# Reading the interface between a nanobody and spermidine N1-acetyltransferase

The surface we are looking at belongs to spermidine N1-acetyltransferase from Bacillota. It takes in a strand near the start of the chain, a helix and neighboring loops, and a nanobody covers it with its binding loops, CDR1, CDR2 and CDR3. Every structure here is a prediction, and every effect on binding is judged by computation, not measured.

The target: MITLRKLQLKDVPLMLEWMHDEEAKHIFQNNFAEIDDVAAKKFVENSFREDQQHFAIVDDQDDEYLGTISLKNIDLKNKNAEYAISTRKKARGTGANQKATESLLKYGFDKLQLHRIYLNVLSSNKRAISFYKKCGFIYEGKFKDHLFIDDRYQDLEWYAICKK

The starting nanobody: QVQLQESGGGLVQAGGSLRLSCAASGTTFSINEMGWYRQAPGKERELVASILYVGATKYADSVKGRFTISRDNAKNTVYLQMNSLKPEDTAVYYCAVELLEYLKFDDEWDYWGQGTQVTVSS

Modelled complex:
């Protein structure tokens, strides 16, 4: 069963696996390729903060780390937060990302009492966009030439779910 | 094992104030939610207020506007400032905590304190 738990230091080697994957530099805004063991450990140690909560996506049979899913920029006054997900290649096509997203959205809307959860994504990342739409995220707009990635300026698209 | 130490209860006249504290010790896990419940004689235990690590709060309707919950995340301590106390606030007040191991959707509390008596005289 796919569950979410607090990140642990034992997850660091597998976090570095997807961060250092060559494909990651073409689809992520952060420069993950230069993140080392020390920086990843600090991220894990600081993953549970007042404005951010980062969880490990795991298979509960063996507690194997499959990826990280997060609420960032948690704003309790305006009741919104930013969603992010990054997973290992082995999690693709297994339903793990969808189950993790459903759990995080339930936590954000029900436990944190958020009204709105949003994300951004490169326009070129068609796989992620298709996934977010299946999860119920609705397109809100595009920032043109917002990021310089892969030696070119790329558009950034914005999606959200608002609690009814 | 987590141990919860409540303090600050006592006898107070109606309209008065009390401040409860509860310190949690003995955990290697983060405490996600801390809360106060109360139980009057012959009644069910009821939530008074709770607060998440991120600062989101809940209050029972009967105390909203009079009670304020807060927490010090560095000290794993939760506080309940109780103002404009009424005789119906008389109860044993219990501290409770929820640890963050796995994301939980039901509000199951992992540890409970032994309680502190609050008595509000007319």
């Amino acid at each position: 069963m796919i569950t979410l738990r607090k990140l642990q230091l034992k997850d660091v080697p597998l976090m570095l696996e997807w961060m250092h994957d060559e494909e990651a530099k073409h689809i992520f805004q952060n420069n993950f390729a230069e993140i080392d063991d020390v920086a990843a450990k600090k991220f894990v140690e600081n993953s549970f903060r007042e404005d951010q909560q980062h969880f490990a996506i795991v298979d509960d049979q063996d507690d194997e780390y499959l990826g990280t899913i997060s609420l960032k920029n948690i704003d309790l006054k305006n009741k919104n937060a930013e969603y992010a997900i990054s997973t290992r290649k082995k999690a693709r096509g297994t339903g793990a990302n969808q189950k993790a997203t459903e759990s995080l959205l339930k936590y954000g809307f029900d436990k944190l009492q958020l009204h709105r959860i949003y994300l951004n994504v490169l326009s070129s990342n068609k796989r992620a966009i298709s996934f977010y739409k299946k999860c119920g995220f609705i397109y809100e707009g595009k920032f043109k030439d917002h990021l310089f990635i892969d030696d070119r300026y790329q558009d950034l698209e914005w999606y959200a779910i608002c609690k009814k | 094992q987590v141990q919860l130490q409540e303090s600050g209860g006592g006898l107070v006249q109606a309209g008065g104030s009390l401040r409860l504290s509860c310190a949690a010790s003995g955990t290697t896990f983060s405490i996600n939610e801390m809360g106060w419940y109360r139980q009057a004689p012959g009644k069910e235990r009821e939530l008074v207020a709770s607060i998440l690590y991120v600062g989101a709060t809940k209050y029972a309707d009967s105390v909203k506007g009079r009670f304020t919950i807060s927490r010090d995340n560095a000290k794993n301590t939760v506080y309940l400032q109780m103002n404009s106390l009424k005789p119906e606030d008389t109860a044993v007040y219990y501290c409770a905590v929820e640890l963050l191991e796995y994301l939980k959707f039901d509000d199951e509390w992992d540890y409970w304190g032994q309680g502190t008596q609050v008595t509000v005289s007319s």

Numbering runs sequentially along each chain, without an antibody scheme. Each variant makes its swaps in the running best binder and is compared with it.

## 1. S30G, Y102R and D107R

In CDR1, Ser30 hydrogen-bonds to target Lys6 and rests against Phe48. In CDR3, Tyr102 lies on target Arg5, while Asp107 has no steady partner.

The calculation disfavors this variant. Arg102 forms salt bridges with target Asp60 and Asp63, but Gly30 only grazes Lys6 and Arg107 finds no lasting contact. The new charge pairs may not repay the lost packing and hydrogen bonding, though we cannot single out one swap.

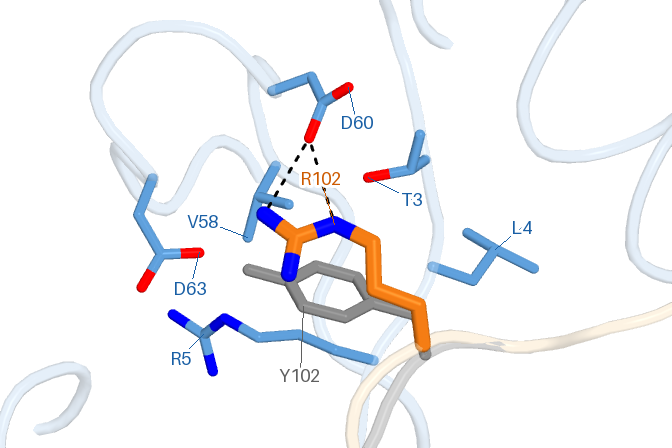
Y102R beside target Arg5, Asp60 and Asp63, with the old side chain gray, the new one orange and target residues blue. The close-ups each come from a single predicted structure, whose polar contacts are dashed; some don't hold up in repeat predictions, and the text doesn't count them.

## 2. L100F, F105Y and E108D

All are in CDR3. Leu100 touches target Lys6 and Phe48, Phe105 lies along the target helix at Ser103, Lys106 and Tyr107, and Glu108 makes no steady contact.

This combination ranks worse. Tyr105 adds a hydrogen bond to target Ser103, and Phe100 trades Lys6 for Phe55. Meanwhile CDR1 loses its packing on target Phe48, so the larger side chains may be displacing their neighbors.

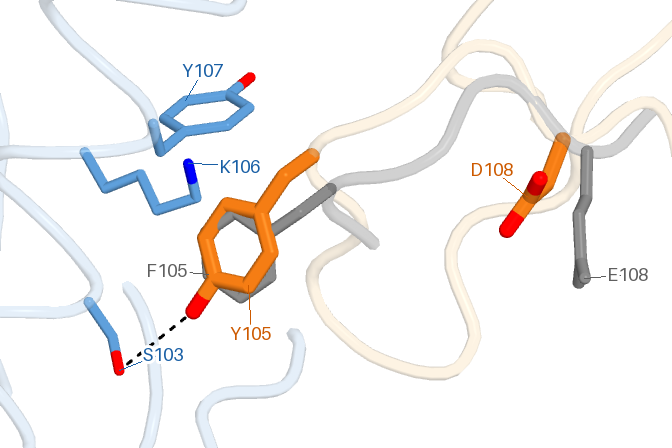
F105Y and E108D with target Ser103, Lys106 and Tyr107.

## 3. L52F, Y53R and K104T

In CDR2, Leu52 sits against target Lys111 and Leu112, and Tyr53 spreads over Phe48, Arg49 and Glu50. CDR3's Lys104 just brushes target Lys111.

The modelled interface deteriorates. Phe52 keeps the leucine's partners and Thr104 stays marginal, but Arg53 retains only Phe48. Losing a broad ring on that target loop is a plausible cost, although the swaps are not separated here.

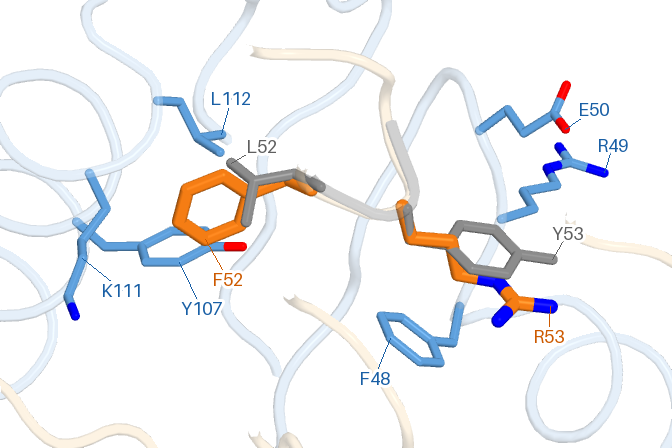
L52F and Y53R with target Phe48, Arg49, Glu50, Tyr107, Lys111 and Leu112.

## 4. L103S

Leu103 of CDR3 makes a backbone-to-backbone hydrogen bond with target Leu4, and its side chain nestles among Leu4, Phe55 and Tyr107.

The swap is predicted to be severely damaging, and no reliable complex emerges. A small, polar serine probably leaves this hydrophobic hollow unfilled.

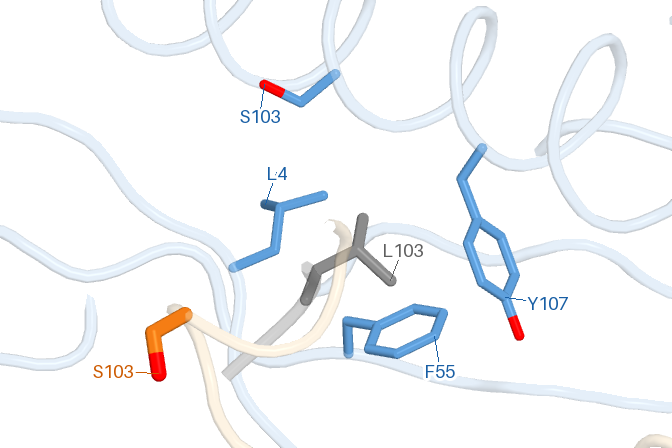
L103S laid onto the earlier design's pose, with target Leu4, Phe55, Ser103 and Tyr107.

## 5. S30E

We return to binder Ser30, with its hydrogen bond to target Lys6 and its contact with Phe48.

Glutamate is predicted to be tolerated, ranking about level, so the starting design stays the running best. Glu30 leans on both target residues without the hydrogen bond, and no salt bridge replaces it. That particular bond appears dispensable.

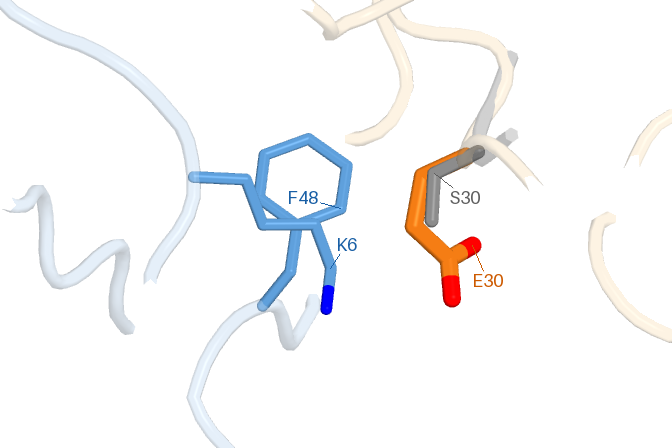
S30E with target Lys6 and Phe48.

## 6. L52F

Here the only residue changed is binder Leu52, which rests on target Lys111 and Leu112.

The modelled interface improves, and Phe52 joins the running best. Its ring keeps both partners and reaches target Tyr107, probably covering more of the helix's nonpolar surface. Binder Asn32 gains hydrogen bonds to target Gln53 and Tyr107, while binder Glu33 loses its salt bridge to Lys111. Looking back, variant 3 likely suffered from its other swaps.

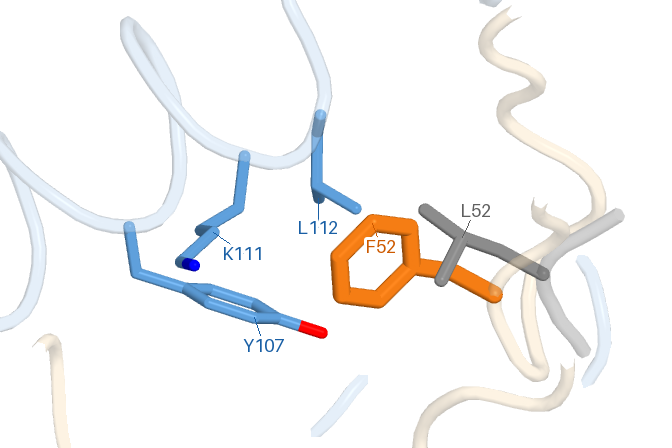
L52F with target Tyr107, Lys111 and Leu112.

## 7. G55D

Gly55, in CDR2, makes only glancing contact with target Leu76.

Aspartate is expected to hurt badly, and the binder has no dependable placement. So faint a contact does not explain this. Perhaps the loop needs glycine's backbone freedom, or there is no room for a side chain.

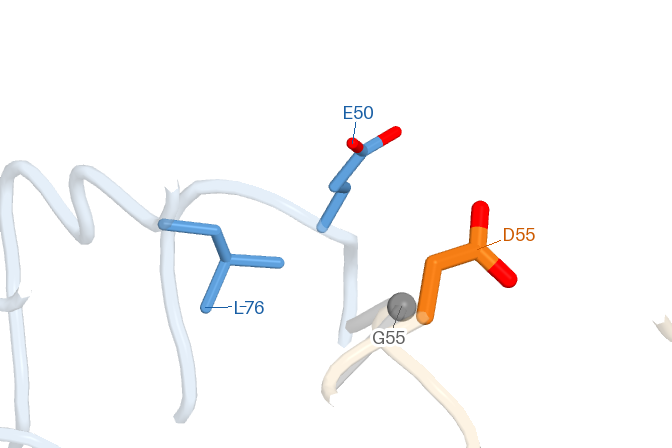
G55D with target Glu50 and Leu76.

## 8. A56Y, F105W and D107I

Binder Ala56 now touches target Leu112. Phe105 covers target Ser103, Lys106, Tyr107 and Lys111, and Asp107 skims that same Lys111.

This variant ranks far worse, with no trustworthy pose to inspect. Tyrosine and tryptophan both add bulk where the chains already meet, so crowding is a reasonable guess, but the blame cannot be divided.

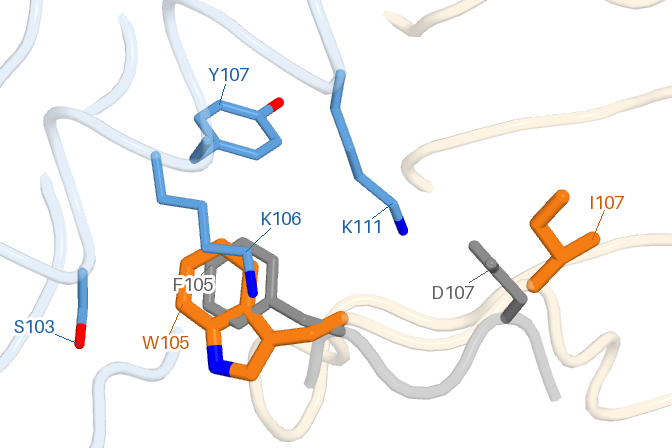
F105W and D107I with target Ser103, Lys106, Tyr107 and Lys111.

## 9. Y53S, T57S and E101D

Binder Tyr53 lies over target Phe48 and Arg49. Thr57 hardly reaches target Gln113, and Glu101 only brushes target Leu4 and Arg5.

The calculation strongly disfavors the set and settles on no convincing complex. Removing the Tyr53 ring gives up the most packing, which makes it a suspect, as in variant 3. Neither variant changes it alone.

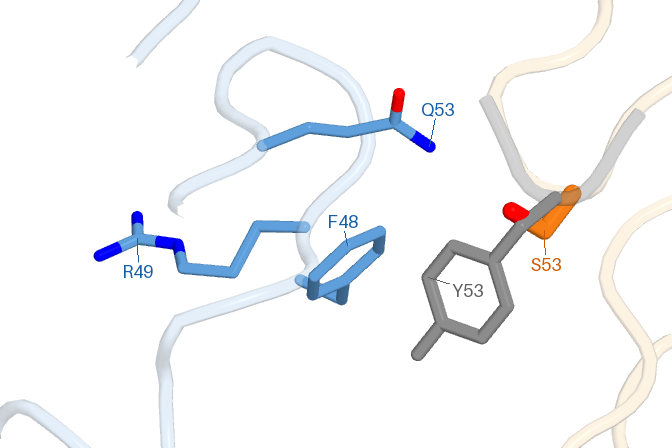
Y53S with target Phe48, Arg49 and Gln53.

## 10. E33R, K104R and F105L

Glu33 of CDR1 now lacks a steady partner. Binder Lys104 grazes target Lys111, and Phe105 lies along the helix from target Ser103 to Lys111.

Together these swaps are predicted to be advantageous, and all are carried forward. Leu105 still covers target Ser103, Lys106 and Tyr107. Target Lys111 gains backbone hydrogen bonds involving binder Arg104 and Asp106, plus a salt bridge with Glu98. CDR3 may be seating better, enough to offset the like charge that Arg33 brings near Lys111. No swap earns the credit individually.

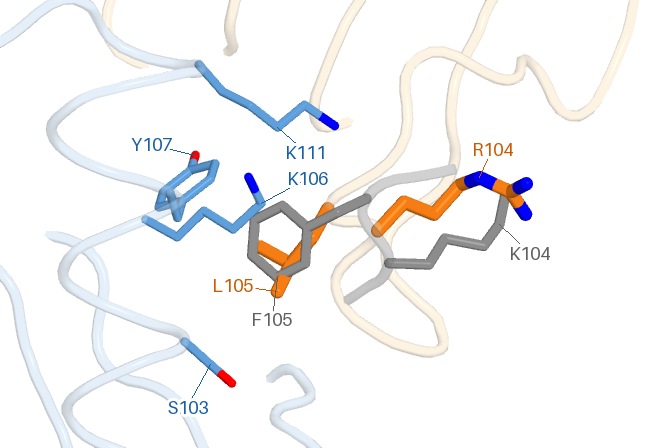
F105L and K104R with target Ser103, Lys106, Tyr107 and Lys111.

## 11. L103Y, L105A and D106E

Binder Leu103 sits among target Leu4, Phe55 and Tyr107, Leu105 lies on the helix, and Asp106 shares a backbone hydrogen bond with target Lys111.

The modelled interface deteriorates sharply. Tyr103 keeps the backbone bond to target Leu4 and adds one to Thr3, but packs only against Tyr107. Ala105 scarcely reaches target Lys106, and Glu106 loses the bond to Lys111. The lost hydrophobic packing probably outweighs the polar gains, including a salt bridge from binder Asp107 to Lys111.

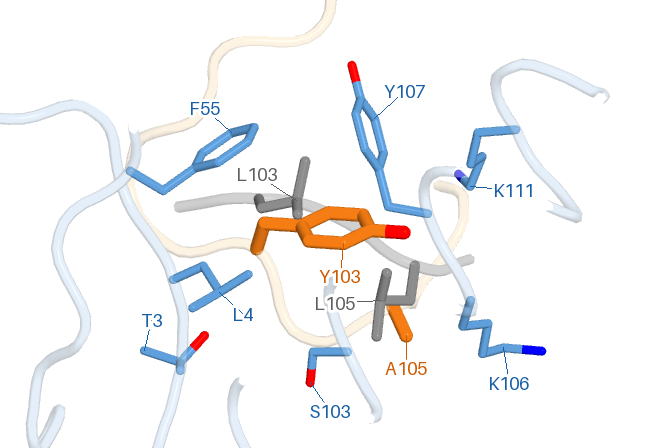
L103Y and L105A with target Leu4, Phe55, Lys106 and Tyr107.

## 12. F52L

Binder Phe52 spans target Tyr107, Lys111 and Leu112, and this swap restores the original leucine.

The reversal ranks worse. Leu52 holds only Leu112, and nearby binder Val54 loses target Ile74 and Leu112. The ring seems both to supply contact and to help position CDR2.

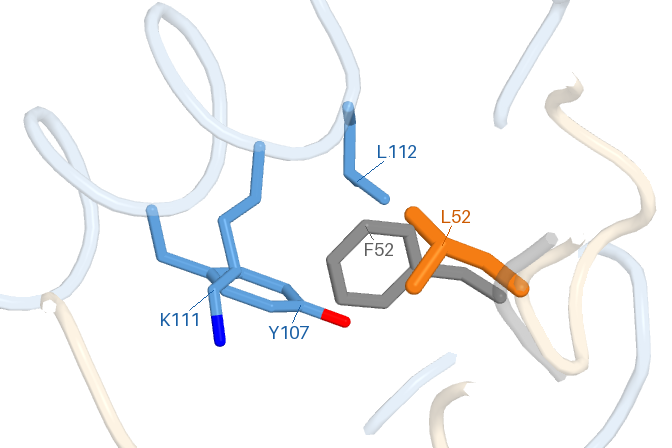
F52L with target Tyr107, Lys111 and Leu112.

## 13. F52I

The same Phe52, lying across target Tyr107, Lys111 and Leu112, now becomes isoleucine.

This is expected to hurt. Ile52 touches only Leu112, and new hydrogen bonds from binder Thr57 and Lys58 to target Gln113 and Asp110 do not rescue it. Hydrophobicity alone seems insufficient without the ring's reach.

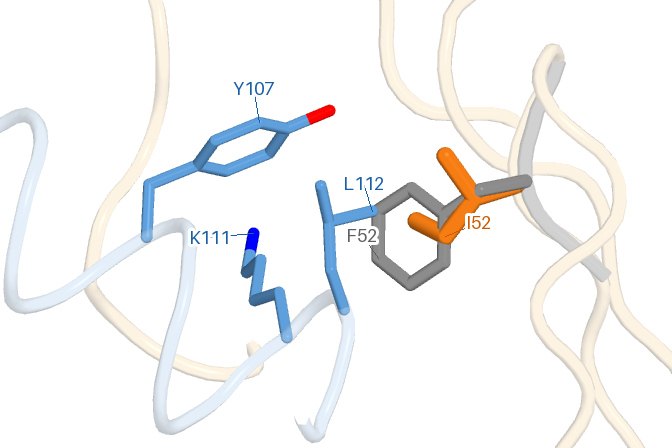
F52I with target Tyr107, Lys111 and Leu112.

## 14. N32T, G55Y and E98Q

Binder Asn32 hydrogen-bonds to target Gln53 and Tyr107, Gly55 skims target Leu76, and Glu98 pairs with target Lys111.

The predicted damage is large, leaving no credible binding pose. Glutamine cannot form that salt bridge, and replacing Gly55 was enough to upset variant 7. Either could contribute, as could Thr32.

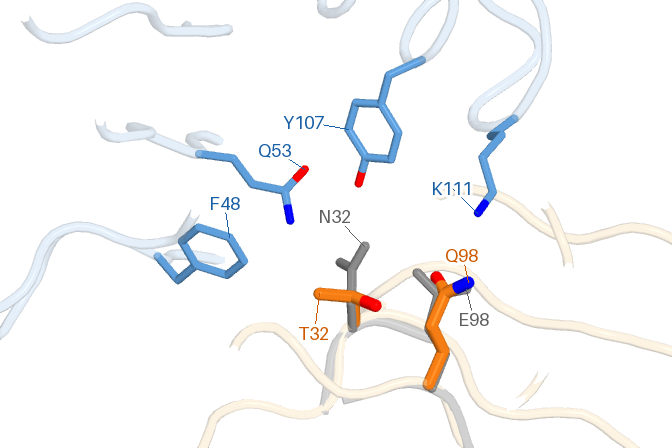
N32T and E98Q laid onto the earlier design's pose, with target Phe48, Gln53, Tyr107 and Lys111.

## 15. L103R

Binder Leu103 occupies the hollow lined by target Leu4, Phe55 and Tyr107, with its backbone bonded to Leu4.

Arginine is heavily disfavored by the calculation, which cannot place the binder with confidence. A long, charged side chain probably suits this nonpolar site no better than serine does.

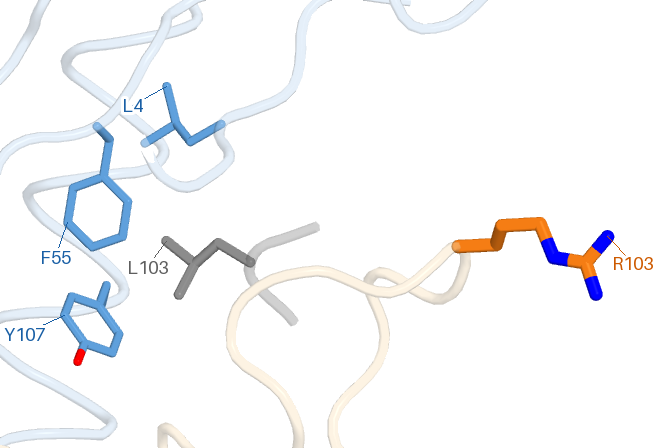
L103R laid onto the earlier design's pose, with target Leu4, Phe55 and Tyr107.

## 16. N32L

Asn32 of CDR1 offers its amide to target Gln53 and Tyr107 for hydrogen bonding.

Leucine is expected to help, and it enters the running best. Leu32 gives up those bonds and packs against Tyr107. An amide must shed water to form such bonds, so a nonpolar contact may bring more net benefit. The gain comes even though binder Leu103 loses touch with target Phe55.

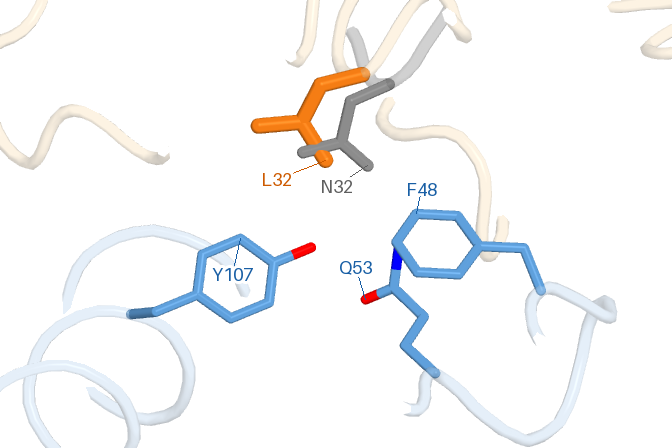
N32L with target Phe48, Gln53 and Tyr107.

## 17. L103I

Binder Leu103 now packs against target Leu4 and Tyr107 and retains its backbone bond to Leu4.

The isomer ranks far worse. Ile103 keeps all of this and even reaches target Phe55, so its own contacts do not explain the drop. Elsewhere, binder Phe52 loses target Tyr107, Val54 loses Ile74 and Tyr102 loses Val58. Branching close to the backbone may shift how the whole binder sits.

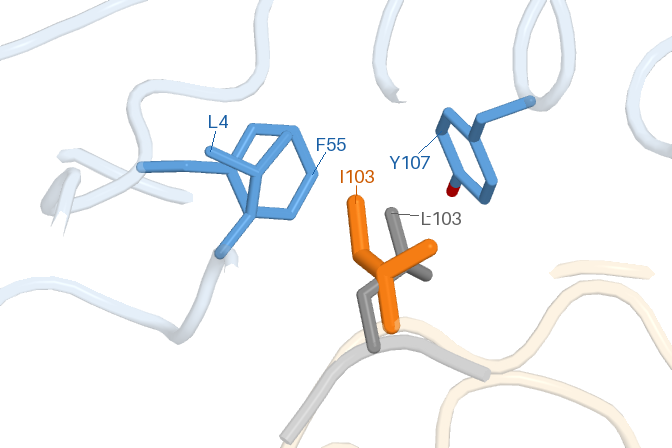
L103I with target Leu4, Phe55 and Tyr107.

## 18. L100N

Leu100 of CDR3 rests against the rings of target Phe48 and Phe55.

The swap is predicted to be highly damaging. Asn100 touches Lys6 and Phe48 but leaves Phe55, and binder Ser30 loses its hydrogen bond to Lys6. A polar amide is probably a poor match for this aromatic patch.

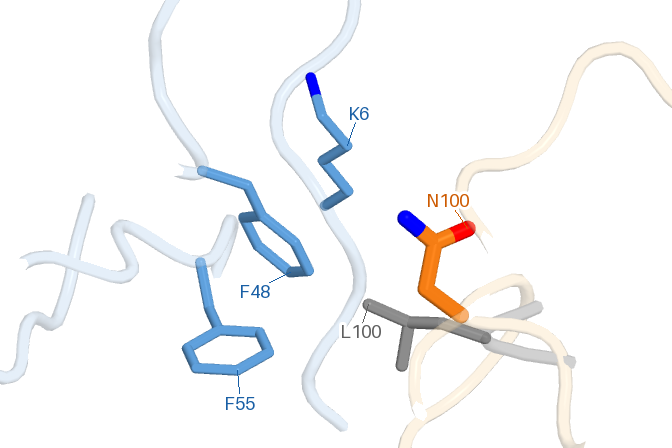
L100N with target Lys6, Phe48 and Phe55.

## What this target wants

The best design overall is variant 16, carrying N32L, E33R, L52F, K104R and F105L. It ranks far better than the start, and its interface is predicted with confidence.

The final nanobody: QVQLQESGGGLVQAGGSLRLSCAASGTTFSILRMGWYRQAPGKERELVASIFYVGATKYADSVKGRFTISRDNAKNTVYLQMNSLKPEDTAVYYCAVELLEYLRLDDEWDYWGQGTQVTVSS

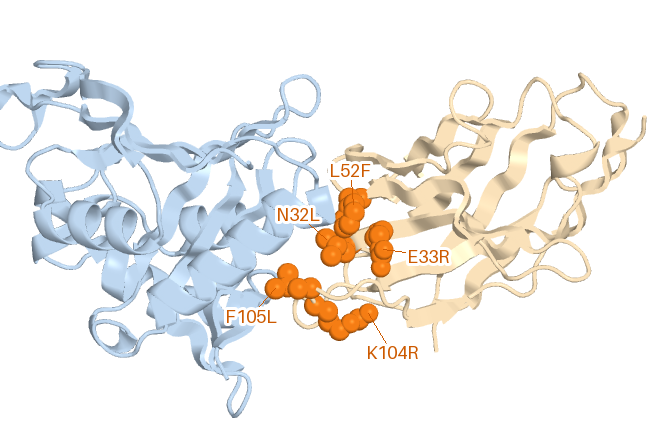
The whole final complex, with the target pale blue, the binder pale orange and side chains that differ from the start as orange spheres.

The predictions favor a closely fitted hydrophobic center around target Tyr107. At binder position 103 they prefer leucine, with its backbone bonded to target Leu4; even isoleucine fares poorly. They favor phenylalanine at 52 to span the target helix, leucine at 32 against Tyr107, and leucine at 100 against target Phe48 and Phe55.

The evidence is less direct for binder Tyr53 on the target's Phe48 loop, Leu105 on the helix, and Glu98, Arg104 and Asp106 around target Lys111, because these change only alongside other swaps. Binder position 30, by contrast, accepts serine or glutamate.

The calculations argue against polar or charged side chains at binder positions 100 and 103, smaller aliphatic ones at 52, and replacing Gly55. On this surface, they seem to reward well-shaped nonpolar packing more than an extra hydrogen bond or salt bridge.